Tuning an antibody against a bacterial BolA family protein

The target was a bacterial transcriptional regulator of the BolA family, and the sequence used may represent a single domain of it.

Target sequence: MYREPRGSVTRAGVNPEEMQKRIETAIPGASARVEGADRHFSAVVVAPAFEGRTRVEQHQMIYALFREEMASEEVHALALRTCTPAEREKETQNVAGHP

The binder was an antibody Fv, made of a heavy and a light variable domain. Residues are numbered sequentially along each chain, without an antibody numbering scheme.

Starting design: VH: DVQLQESGPSLVKPSQTLSLTCSVTGDSITNHGYSWIRKFPGNRLEYMGFVFANGDIQYNPSLKSRISITRDTSKNQYYLDLNSVTTEDTATYYCANLNGQYWGQGTLVTVSA VL: DIVLTQSPATLSVTPGNSVSLSCRASQSIESDLHWYQQKSHESPRLLIKYADTLESGIPSRFSGSGSGTDFTLSINSVETEDFGMYFCQQDTTLPLTFGGGTKLEIK

In silico complex, binder last:
Amino acid sequence: MYREPRGSVTRAGVNPEEMQKRIETAIPGASARVEGADRHFSAVVVAPAFEGRTRVEQHQMIYALFREEMASEEVHALALRTCTPAEREKETQNVAGHP
Amino acid sequence: DVQLQESGPSLVKPSQTLSLTCSVTGDSITNHGYSWIRKFPGNRLEYMGFVFANGDIQYNPSLKSRISITRDTSKNQYYLDLNSVTTEDTATYYCANLNGQYWGQGTLVTVSA
Amino acid sequence: DIVLTQSPATLSVTPGNSVSLSCRASQSIESDLHWYQQKSHESPRLLIKYADTLESGIPSRFSGSGSGTDFTLSINSVETEDFGMYFCQQDTTLPLTFGGGTKLEIK
């Protein structure tokens, strides 16, 4: 008797790895880390393309990539943290306490 | 340099539609986000909504049933329509780029019978 | 909606003295807080972006600090052209919101 694995079932094209690839392909120079399952995801995205843009603009650049999946509820929640490479360096220096 | 200029009527009657134009020079409105902001008597500022570089639009939920923002990229202009105005919509209306670096000079719109 | 509470509502100062203006957010906005100045009959002018980054062309007597919910705009040695309204604005959560403002006036 076959039993399906207990845990998560991730649809093709809506999983952390595919979402990361979509972000990094669409946003030049972006480095993305996506986590989540069951239609609830979070992403940390660092990109030079965010320079000179507000947080709202940076987030919209990412949400626009998943408009269809958000409308269909394949992505129910997508929590974002975005920053530029310079902001990421400043964050790292402040937390570590060392240059 | 980027310059923004509001244009439209200074007086609108209750129940009518307030329509404003923002003309942008020195930058393409497809490069950055652009917003409509109003300042009420008493110095309260409110974001009404904005259009992103790709054309997507966000409205303040408090205005969503009455507001429309559109743009014409060939004229490098974007527009505000606010329907069914009341005297409480009397304010100075500004256009600005979304990061707040450049603002129009503002236009006072009075809603009065 | 995120409420930004600015205090004091009015701040009277003699030119040459230093002041600090407060902005407090109803929930954490990390460092996504901007400061504007607006003088009578002028449009708002961006001073500080992202809590502590001075906008190009703004005098170095202006500085910003804070993160989370508590933010400060400081003016070292106030000059006569600094009198006017000061607003904070958050860029974390839609709808974007402004604080109620602080009026800086001559004592």
């Amino acid at each position: 008797m076959y039993r399906e694995p207990r845990g998560s079932v991730t649809r093709a094209g809506v999983n952390p790895e595919e979402m990361q690839k979509r972000i990094e392909t669409a946003i030049p120079g972006a480095s993305a880390r996506v986590e989540g399952a069951d239609r609830h995801f979070s992403a940390v995205v660092v990109a030079p393309a965010f320079e000179g843009r507000t947080r709202v603009e940076q987030h919209q650049m990412i949400y626009a990539l998943f408009r269809e999946e958000m409308a269909s509820e394949e992505v129910h929640a997508l929590a974002l943290r975005t920053c530029t490479p310079a902001e990421r360096e400043k964050e790292t220096q402040n937390v570590a306490g060392h240059p | 340099d980027v310059q923004l200029q509001e244009s439209g009527p200074s007086l609108v009657k209750p129940s009518q539609t307030l329509s404003l134009t923002c003309s942008v020079t020195g930058d393409s409105i497809t490069n950055h986000g652009y917003s409509w902001i109003r300042k009420f008597p008493g110095n309260r500022l409110e974001y009404m909504g904005f259009v992103f570089a790709n054309g997507d639009i966000q409205y303040n939920p408090s205005l969503k049933s009455r507001i429309s923002i559109t743009r014409d990229t060939s004229k490098n202009q974007y527009y505000l329509d606010l329907n069914s105005v009341t005297t409480e919509d009397t304010a100075t209306y500004y256009c600005a780029n979304l990061n707040g670096q450049y603002w129009g000079q503002g236009t006072l719109v009075t809603v009065s019978a | 909606d995120i409420v930004l509470t600015q205090s004091p509502a009015t701040l009277s100062v003699t030119p040459g003295n230093s002041v600090s203006l407060s902005c407090r957010a109803s929930q954490s906005i990390e460092s996504d807080l901007h400061w504007y100045q607006q003088k009578s009959h002028e449009s708002p002018r961006l001073l500080i972006k992202y809590a502590d980054t001075l906008e190009s062309g703004i005098p170095s007597r202006f500085s910003g600090s804070g993160s989370g919910t508590d933010f400060t705009l400081s003016i070292n040695s106030v000059e006569t052209e600094d009198f006017g309204m000061y607003f904070c604005q958050q860029d974390t959560t839609l709808p974007l919101t402004f604080g109620g403002g602080t009026k800086l006036e001559i004592k």

The site on the target centred on a loop, Glu51 to Thr54, and the helical stretch after it, which presented Arg55, Val56, Glu57, Gln60, Ala64 and Arg67. Lys90, on another helix, also took part. In the starting design, the heavy chain's CDR-H2 loop faced target Val56, Glu57, Gln60 and Arg67, while CDR-H1 met Glu57 and CDR-H3 reached Glu57 and Gly52. The light chain gathered mostly around target Arg55 and its neighbours.

All structures and binding effects described here came from computational prediction, and none was measured. Each design was compared with the reference, meaning the best design up to that point.

The first design changed heavy phenylalanine 52 to tyrosine. This CDR-H2 ring lay against target Val56, Glu57 and Gln60. The mutation was predicted to be neutral, and the starting design remained the reference. Tyrosine rested on the same target residues, which suggested that the shared aromatic ring did the useful work and that the added hydroxyl made little difference.

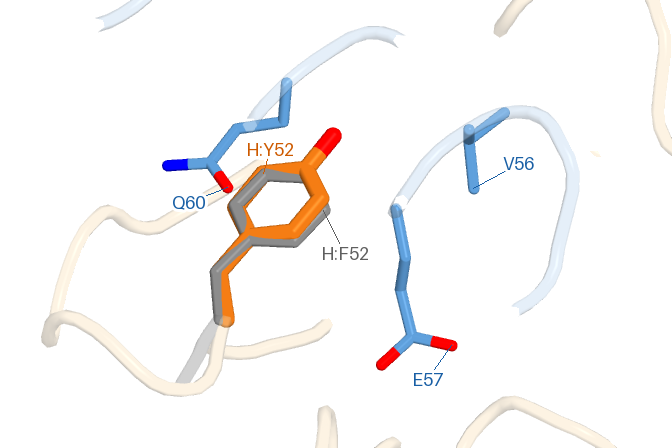
Heavy phenylalanine 52 to tyrosine, with the old side chain in gray, the new one in orange, and target Val56, Glu57 and Gln60 in blue. Throughout, dashed lines are the polar contacts of just the one model drawn; a bond that most other predictions lack is treated as absent in the text.

Further along CDR-H2, the next design changed heavy glutamine 58 to tyrosine. The glutamine had no consistent contact with the target. Predicted affinity rose, and this design became the reference, carrying heavy Tyr58 forward. The tyrosine made no consistent contact either, so the contacts did not explain the gain. An indirect effect on the shape of the loop was one possibility.

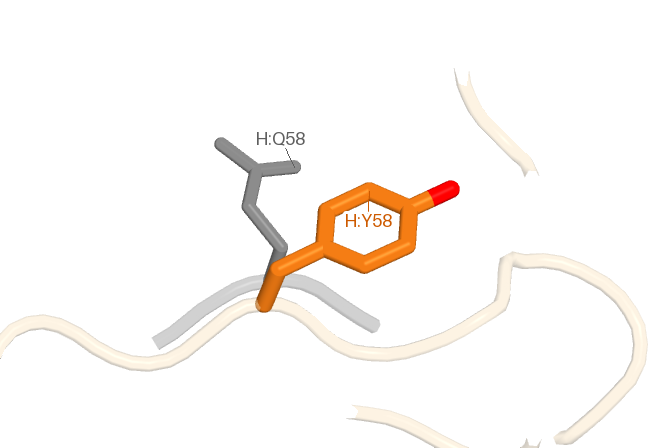
Heavy glutamine 58 to tyrosine, with no target residue near enough to be drawn.

In CDR-H1, a design changed heavy glycine 33 to arginine. The glycine used its backbone to form a hydrogen bond with target Glu57. The mutation was predicted to diminish binding severely and was dropped. The antibody could no longer be placed reliably on the target, so no new contacts could be assigned. An arginine near a glutamate might look attractive, but glycine has no side chain, and there was probably too little room for a long one where the backbone approached so closely.

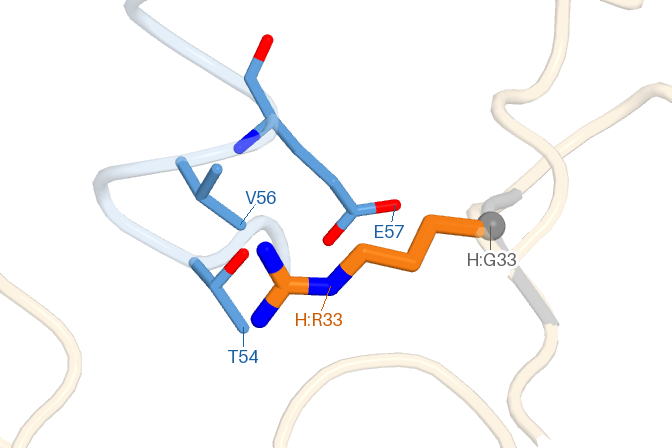
Heavy glycine 33 to arginine, laid onto the earlier design's pose, with target Thr54, Val56 and Glu57.

Another design changed light aspartate 91 to tryptophan. This CDR-L3 aspartate sat against target Thr54 and hydrogen-bonded to the backbone of target Arg55. Predicted affinity fell sharply, and the aspartate stayed. Tryptophan still touched Thr54 but lacked the hydrogen bond, and light Tyr50 also lost its bond to the Arg55 backbone. The bulky indole ring likely crowded this part of the interface and disturbed the way the light chain sat on the target.

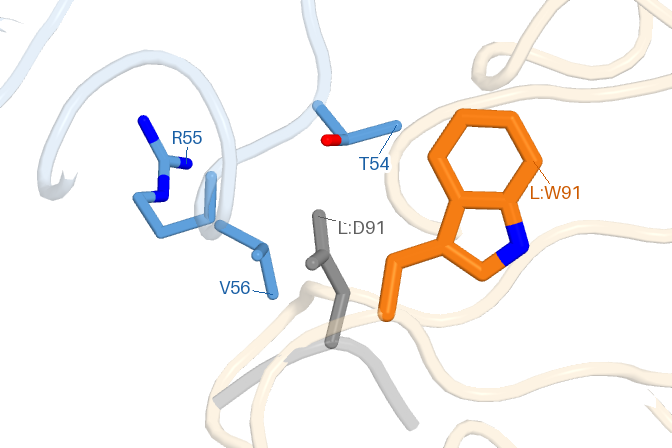
Light aspartate 91 to tryptophan, beside target Thr54, Arg55 and Val56.

Back in CDR-H2, the next mutation was heavy aspartate 56 to glutamate. The aspartate formed a hydrogen bond with target Gln60 and a salt bridge with target Arg67. This change was predicted to boost binding, so heavy Glu56 joined Tyr58 in the reference. Glutamate kept the same partners and the same kinds of interaction. It carries the same negative charge on a side chain one carbon longer, and the extra reach may have let it meet those partners with better geometry.

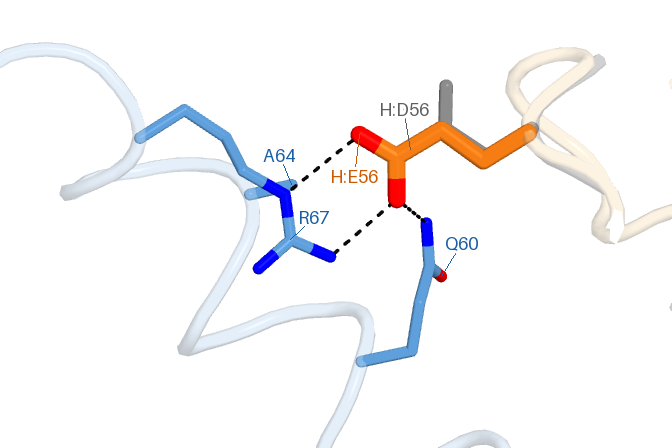
Heavy aspartate 56 to glutamate, with target Gln60, Ala64 and Arg67.

A design then changed heavy phenylalanine 50 to leucine, at a CDR-H2 position where the ring leaned on target Val56. The swap was predicted to be harmless, but it offered no advantage and was not kept. Leucine had no lasting contact with the target, and heavy Phe52 also lost its contact with Val56, while light Leu96 came to rest against that valine. Several hydrophobic antibody side chains surrounded Val56, and one may have compensated for the others.

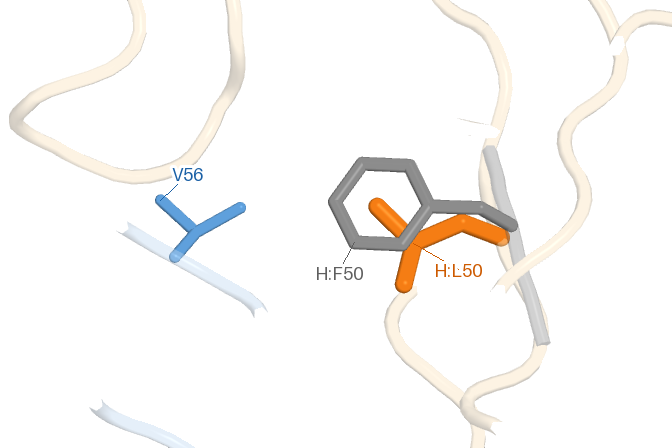
Heavy phenylalanine 50 to leucine, next to target Val56.

The following design changed heavy glutamate 56 to tryptophan, replacing the side chain that hydrogen-bonded to target Gln60 and paired with target Arg67. It was predicted to be strongly deleterious, and the reference kept its glutamate. Tryptophan spread across target Gln60, Ala64 and Arg67, but formed neither the hydrogen bond nor the salt bridge. Covering this patch of helix was apparently a poor substitute for matching its positive charge.

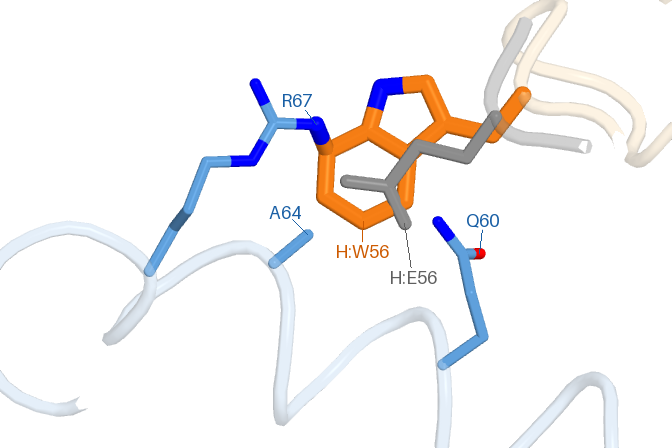
Heavy glutamate 56 to tryptophan, with target Gln60, Ala64 and Arg67.

Next came heavy histidine 32 to tryptophan, in CDR-H1. The histidine only grazed target Arg53 and Glu57. Predicted affinity was essentially unchanged, and the histidine was retained. The larger ring settled against Gly52 and Arg53 in the target's loop. That closer contact brought no clear benefit, perhaps because what it contributed was offset by the cost of accommodating a large side chain.

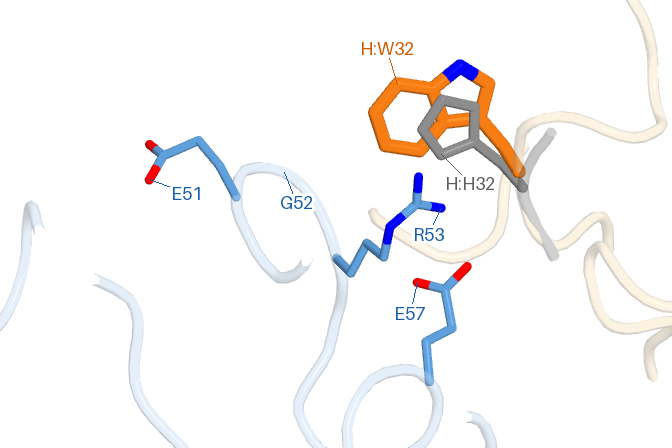
Heavy histidine 32 to tryptophan, near target Glu51, Gly52, Arg53 and Glu57.

Another design changed heavy phenylalanine 52 to threonine, exchanging the ring that lay over target Val56, Glu57 and Gln60 for a small polar side chain. Predicted affinity decreased greatly, and the mutation was discarded. The modelled complex was too uncertain for contacts to be read from it. Since tyrosine had been tolerated here, the likely requirement was a broad, flat surface against the helix, which threonine could not supply.

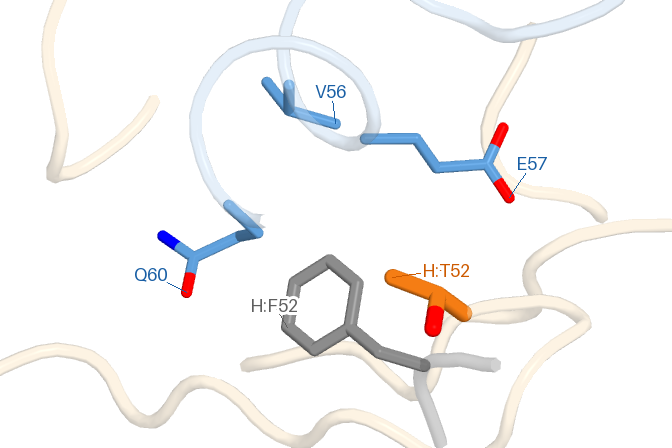
Heavy phenylalanine 52 to threonine, with target Val56, Glu57 and Gln60.

The next mutation was heavy glycine 33 to leucine, at the position whose backbone bonded to target Glu57. It was predicted to be very harmful, so glycine remained. As with arginine, no dependable arrangement of the complex emerged. A charged side chain and a hydrophobic one had now fared alike, which pointed to lack of space as the probable cause.

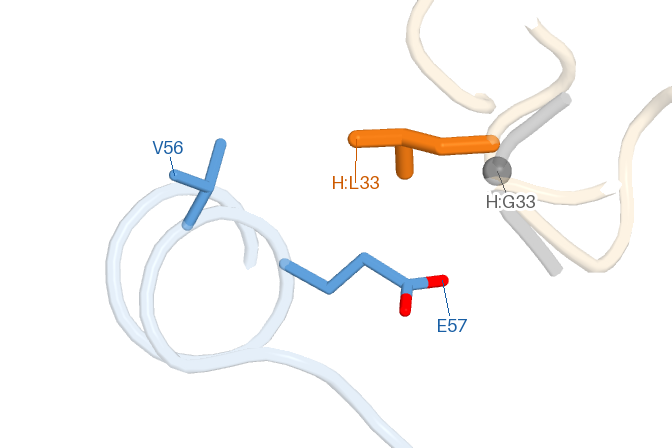
Heavy glycine 33 to leucine, beside target Val56 and Glu57.

In CDR-H2, a design changed heavy asparagine 54 to threonine. The asparagine made a hydrogen bond to target Gln60. The mutation was predicted to diminish binding and was not carried forward. Threonine also hydrogen-bonded to Gln60, so the contacts alone did not account for the decline. Its shorter, branched side chain may have made that bond less favorably or suited the loop's shape less well.

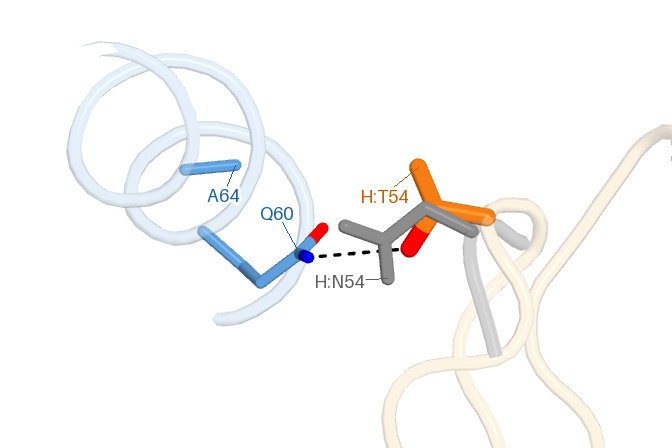
Heavy asparagine 54 to threonine, with target Gln60 and Ala64.

A further design changed light aspartate 91 to asparagine. In the current reference, the aspartate lay against target Thr54 and Arg55 and hydrogen-bonded to the backbone of Arg55 and Val56. The mutation was predicted to be neutral, leaving the reference as it was. Asparagine only brushed Thr54 and Val56. Light Asp32 lost its salt bridge to target Arg55, and light Tyr50 lost its bonds to the backbone of target Arg53 and Arg55, while heavy His32 gained contact with Arg53. These changes did not readily explain the steady outcome. They did suggest that tryptophan's trouble at this position had come more from its bulk than from lost charge or hydrogen bonds.

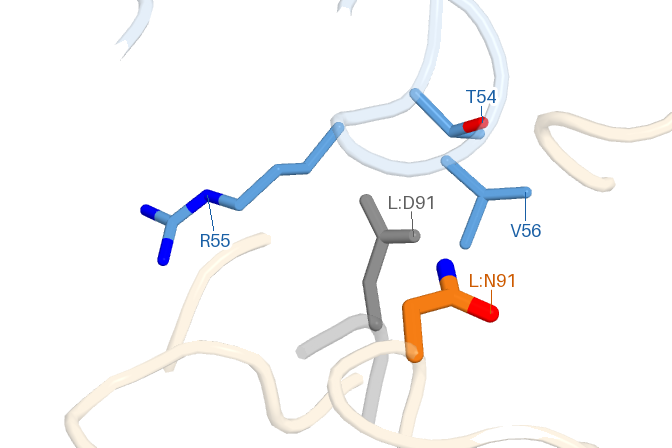
Light aspartate 91 to asparagine, beside target Thr54, Arg55 and Val56.

The next design changed heavy glutamate 56 to asparagine, placing an uncharged amide where the acid had engaged target Gln60 and Arg67. Predicted affinity fell steeply, and glutamate was kept. Asparagine formed a hydrogen bond with Arg67, but the salt bridge and the bond to Gln60 were gone, and heavy Phe50 came away from target Val56. Asparagine is close in size to the aspartate that originally occupied this position, so this result, together with that for tryptophan, implied that negative charge mattered here.

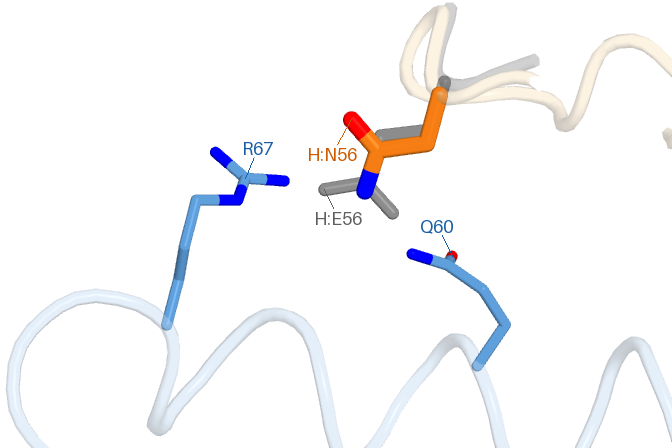
Heavy glutamate 56 to asparagine, with target Gln60 and Arg67.

In CDR-L3, a design changed light leucine 96 to aspartate. The leucine made only glancing contact with target Val56. This mutation was predicted to be highly deleterious and was set aside. Aspartate found no stable partner on the target. Light Tyr50 lost its hydrogen bonds to the backbone of target Arg53 and Arg55, and light Asp91 lost its bond to the Arg55 backbone. A charge in the hydrophobic surroundings of Val56 was probably costly to shield from water, and it may have unsettled neighbouring light-chain residues.

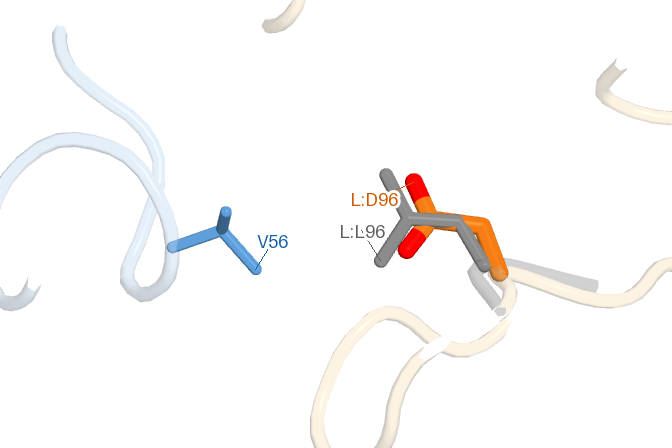
Light leucine 96 to aspartate, near target Val56.

At the same position on the fringe of target Val56, another design changed light leucine 96 to proline. Predicted affinity decreased, though less than with aspartate, and leucine stayed. Proline made no persistent contact with the target, and light Tyr50 and Asp91 lost their bonds to the backbone of target Arg55. Similar losses had been tolerated with light Asn91, so they were unlikely to be the whole explanation. Leucine may have filled space and supported CDR-L3 in a way that neither rigid proline nor charged aspartate could.

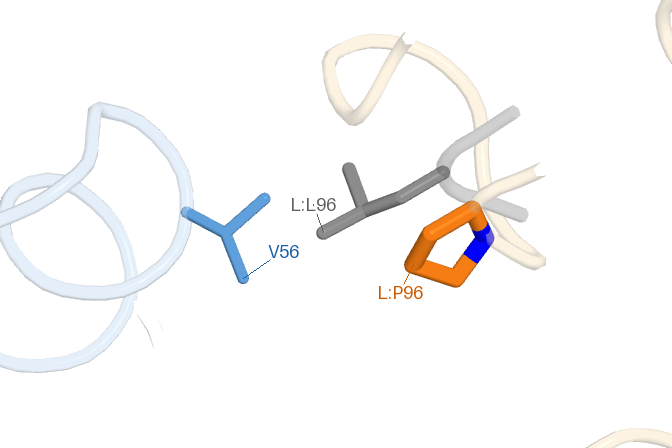
Light leucine 96 to proline, near target Val56.

In CDR-H3, a design changed heavy asparagine 99 to methionine. The asparagine hydrogen-bonded to the backbone of target Gly52. The mutation was predicted to be beneficial, and this design became the reference. Methionine gave up the hydrogen bond and lay along target Gly52, Arg53 and Thr54, while light Tyr50 gained contact with Thr54. The flexible, nonpolar side chain probably followed the contour of the loop well enough to outweigh the lost bond.

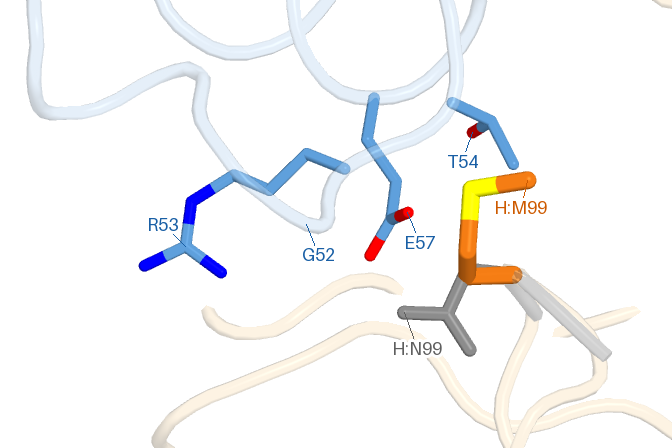
Heavy asparagine 99 to methionine, with target Gly52, Arg53, Thr54 and Glu57.

The best design overall combined three heavy-chain mutations: glutamine 58 to tyrosine, aspartate 56 to glutamate and asparagine 99 to methionine. Its predicted affinity was far above that of the starting design, and its interface was modelled with confidence.

Final design: VH: DVQLQESGPSLVKPSQTLSLTCSVTGDSITNHGYSWIRKFPGNRLEYMGFVFANGEIYYNPSLKSRISITRDTSKNQYYLDLNSVTTEDTATYYCANLMGQYWGQGTLVTVSA VL: DIVLTQSPATLSVTPGNSVSLSCRASQSIESDLHWYQQKSHESPRLLIKYADTLESGIPSRFSGSGSGTDFTLSINSVETEDFGMYFCQQDTTLPLTFGGGTKLEIK

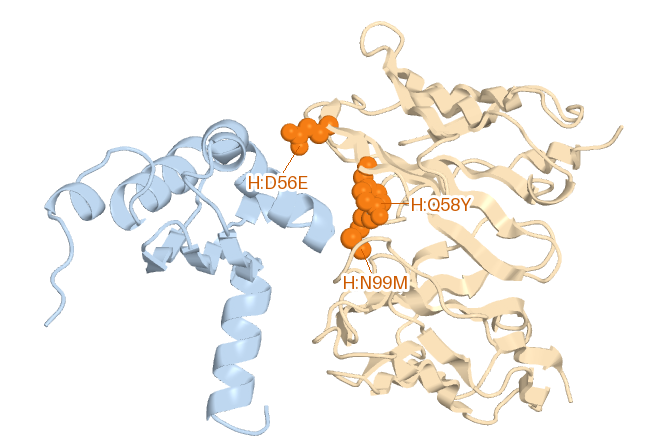
The whole final complex, with the target in pale blue, the antibody in pale orange and the side chains that differ from the start as orange spheres.

Along the target's helix, the predictions favored an acid at heavy position 56, preferably glutamate, facing target Gln60 and Arg67, with asparagine preferred to threonine at heavy position 54. They favored an aromatic ring at heavy position 52 over target Val56, Glu57 and Gln60, and glycine at heavy position 33, where the backbone met Glu57. Against the target's loop they preferred methionine at heavy position 99. Tyrosine was favored at heavy position 58 without a clear structural reason, while heavy positions 32 and 50 tolerated the substitutions tried.

On the light chain, Asp32, Tyr50 and Asp91 surrounded target Arg55 in the best design. The predictions favored a compact polar side chain at light position 91 and leucine at light position 96, near target Val56. They argued against adding bulk at heavy position 33 or light position 91, removing the ring at heavy position 52 or the charge at heavy position 56, and placing aspartate or proline at light position 96.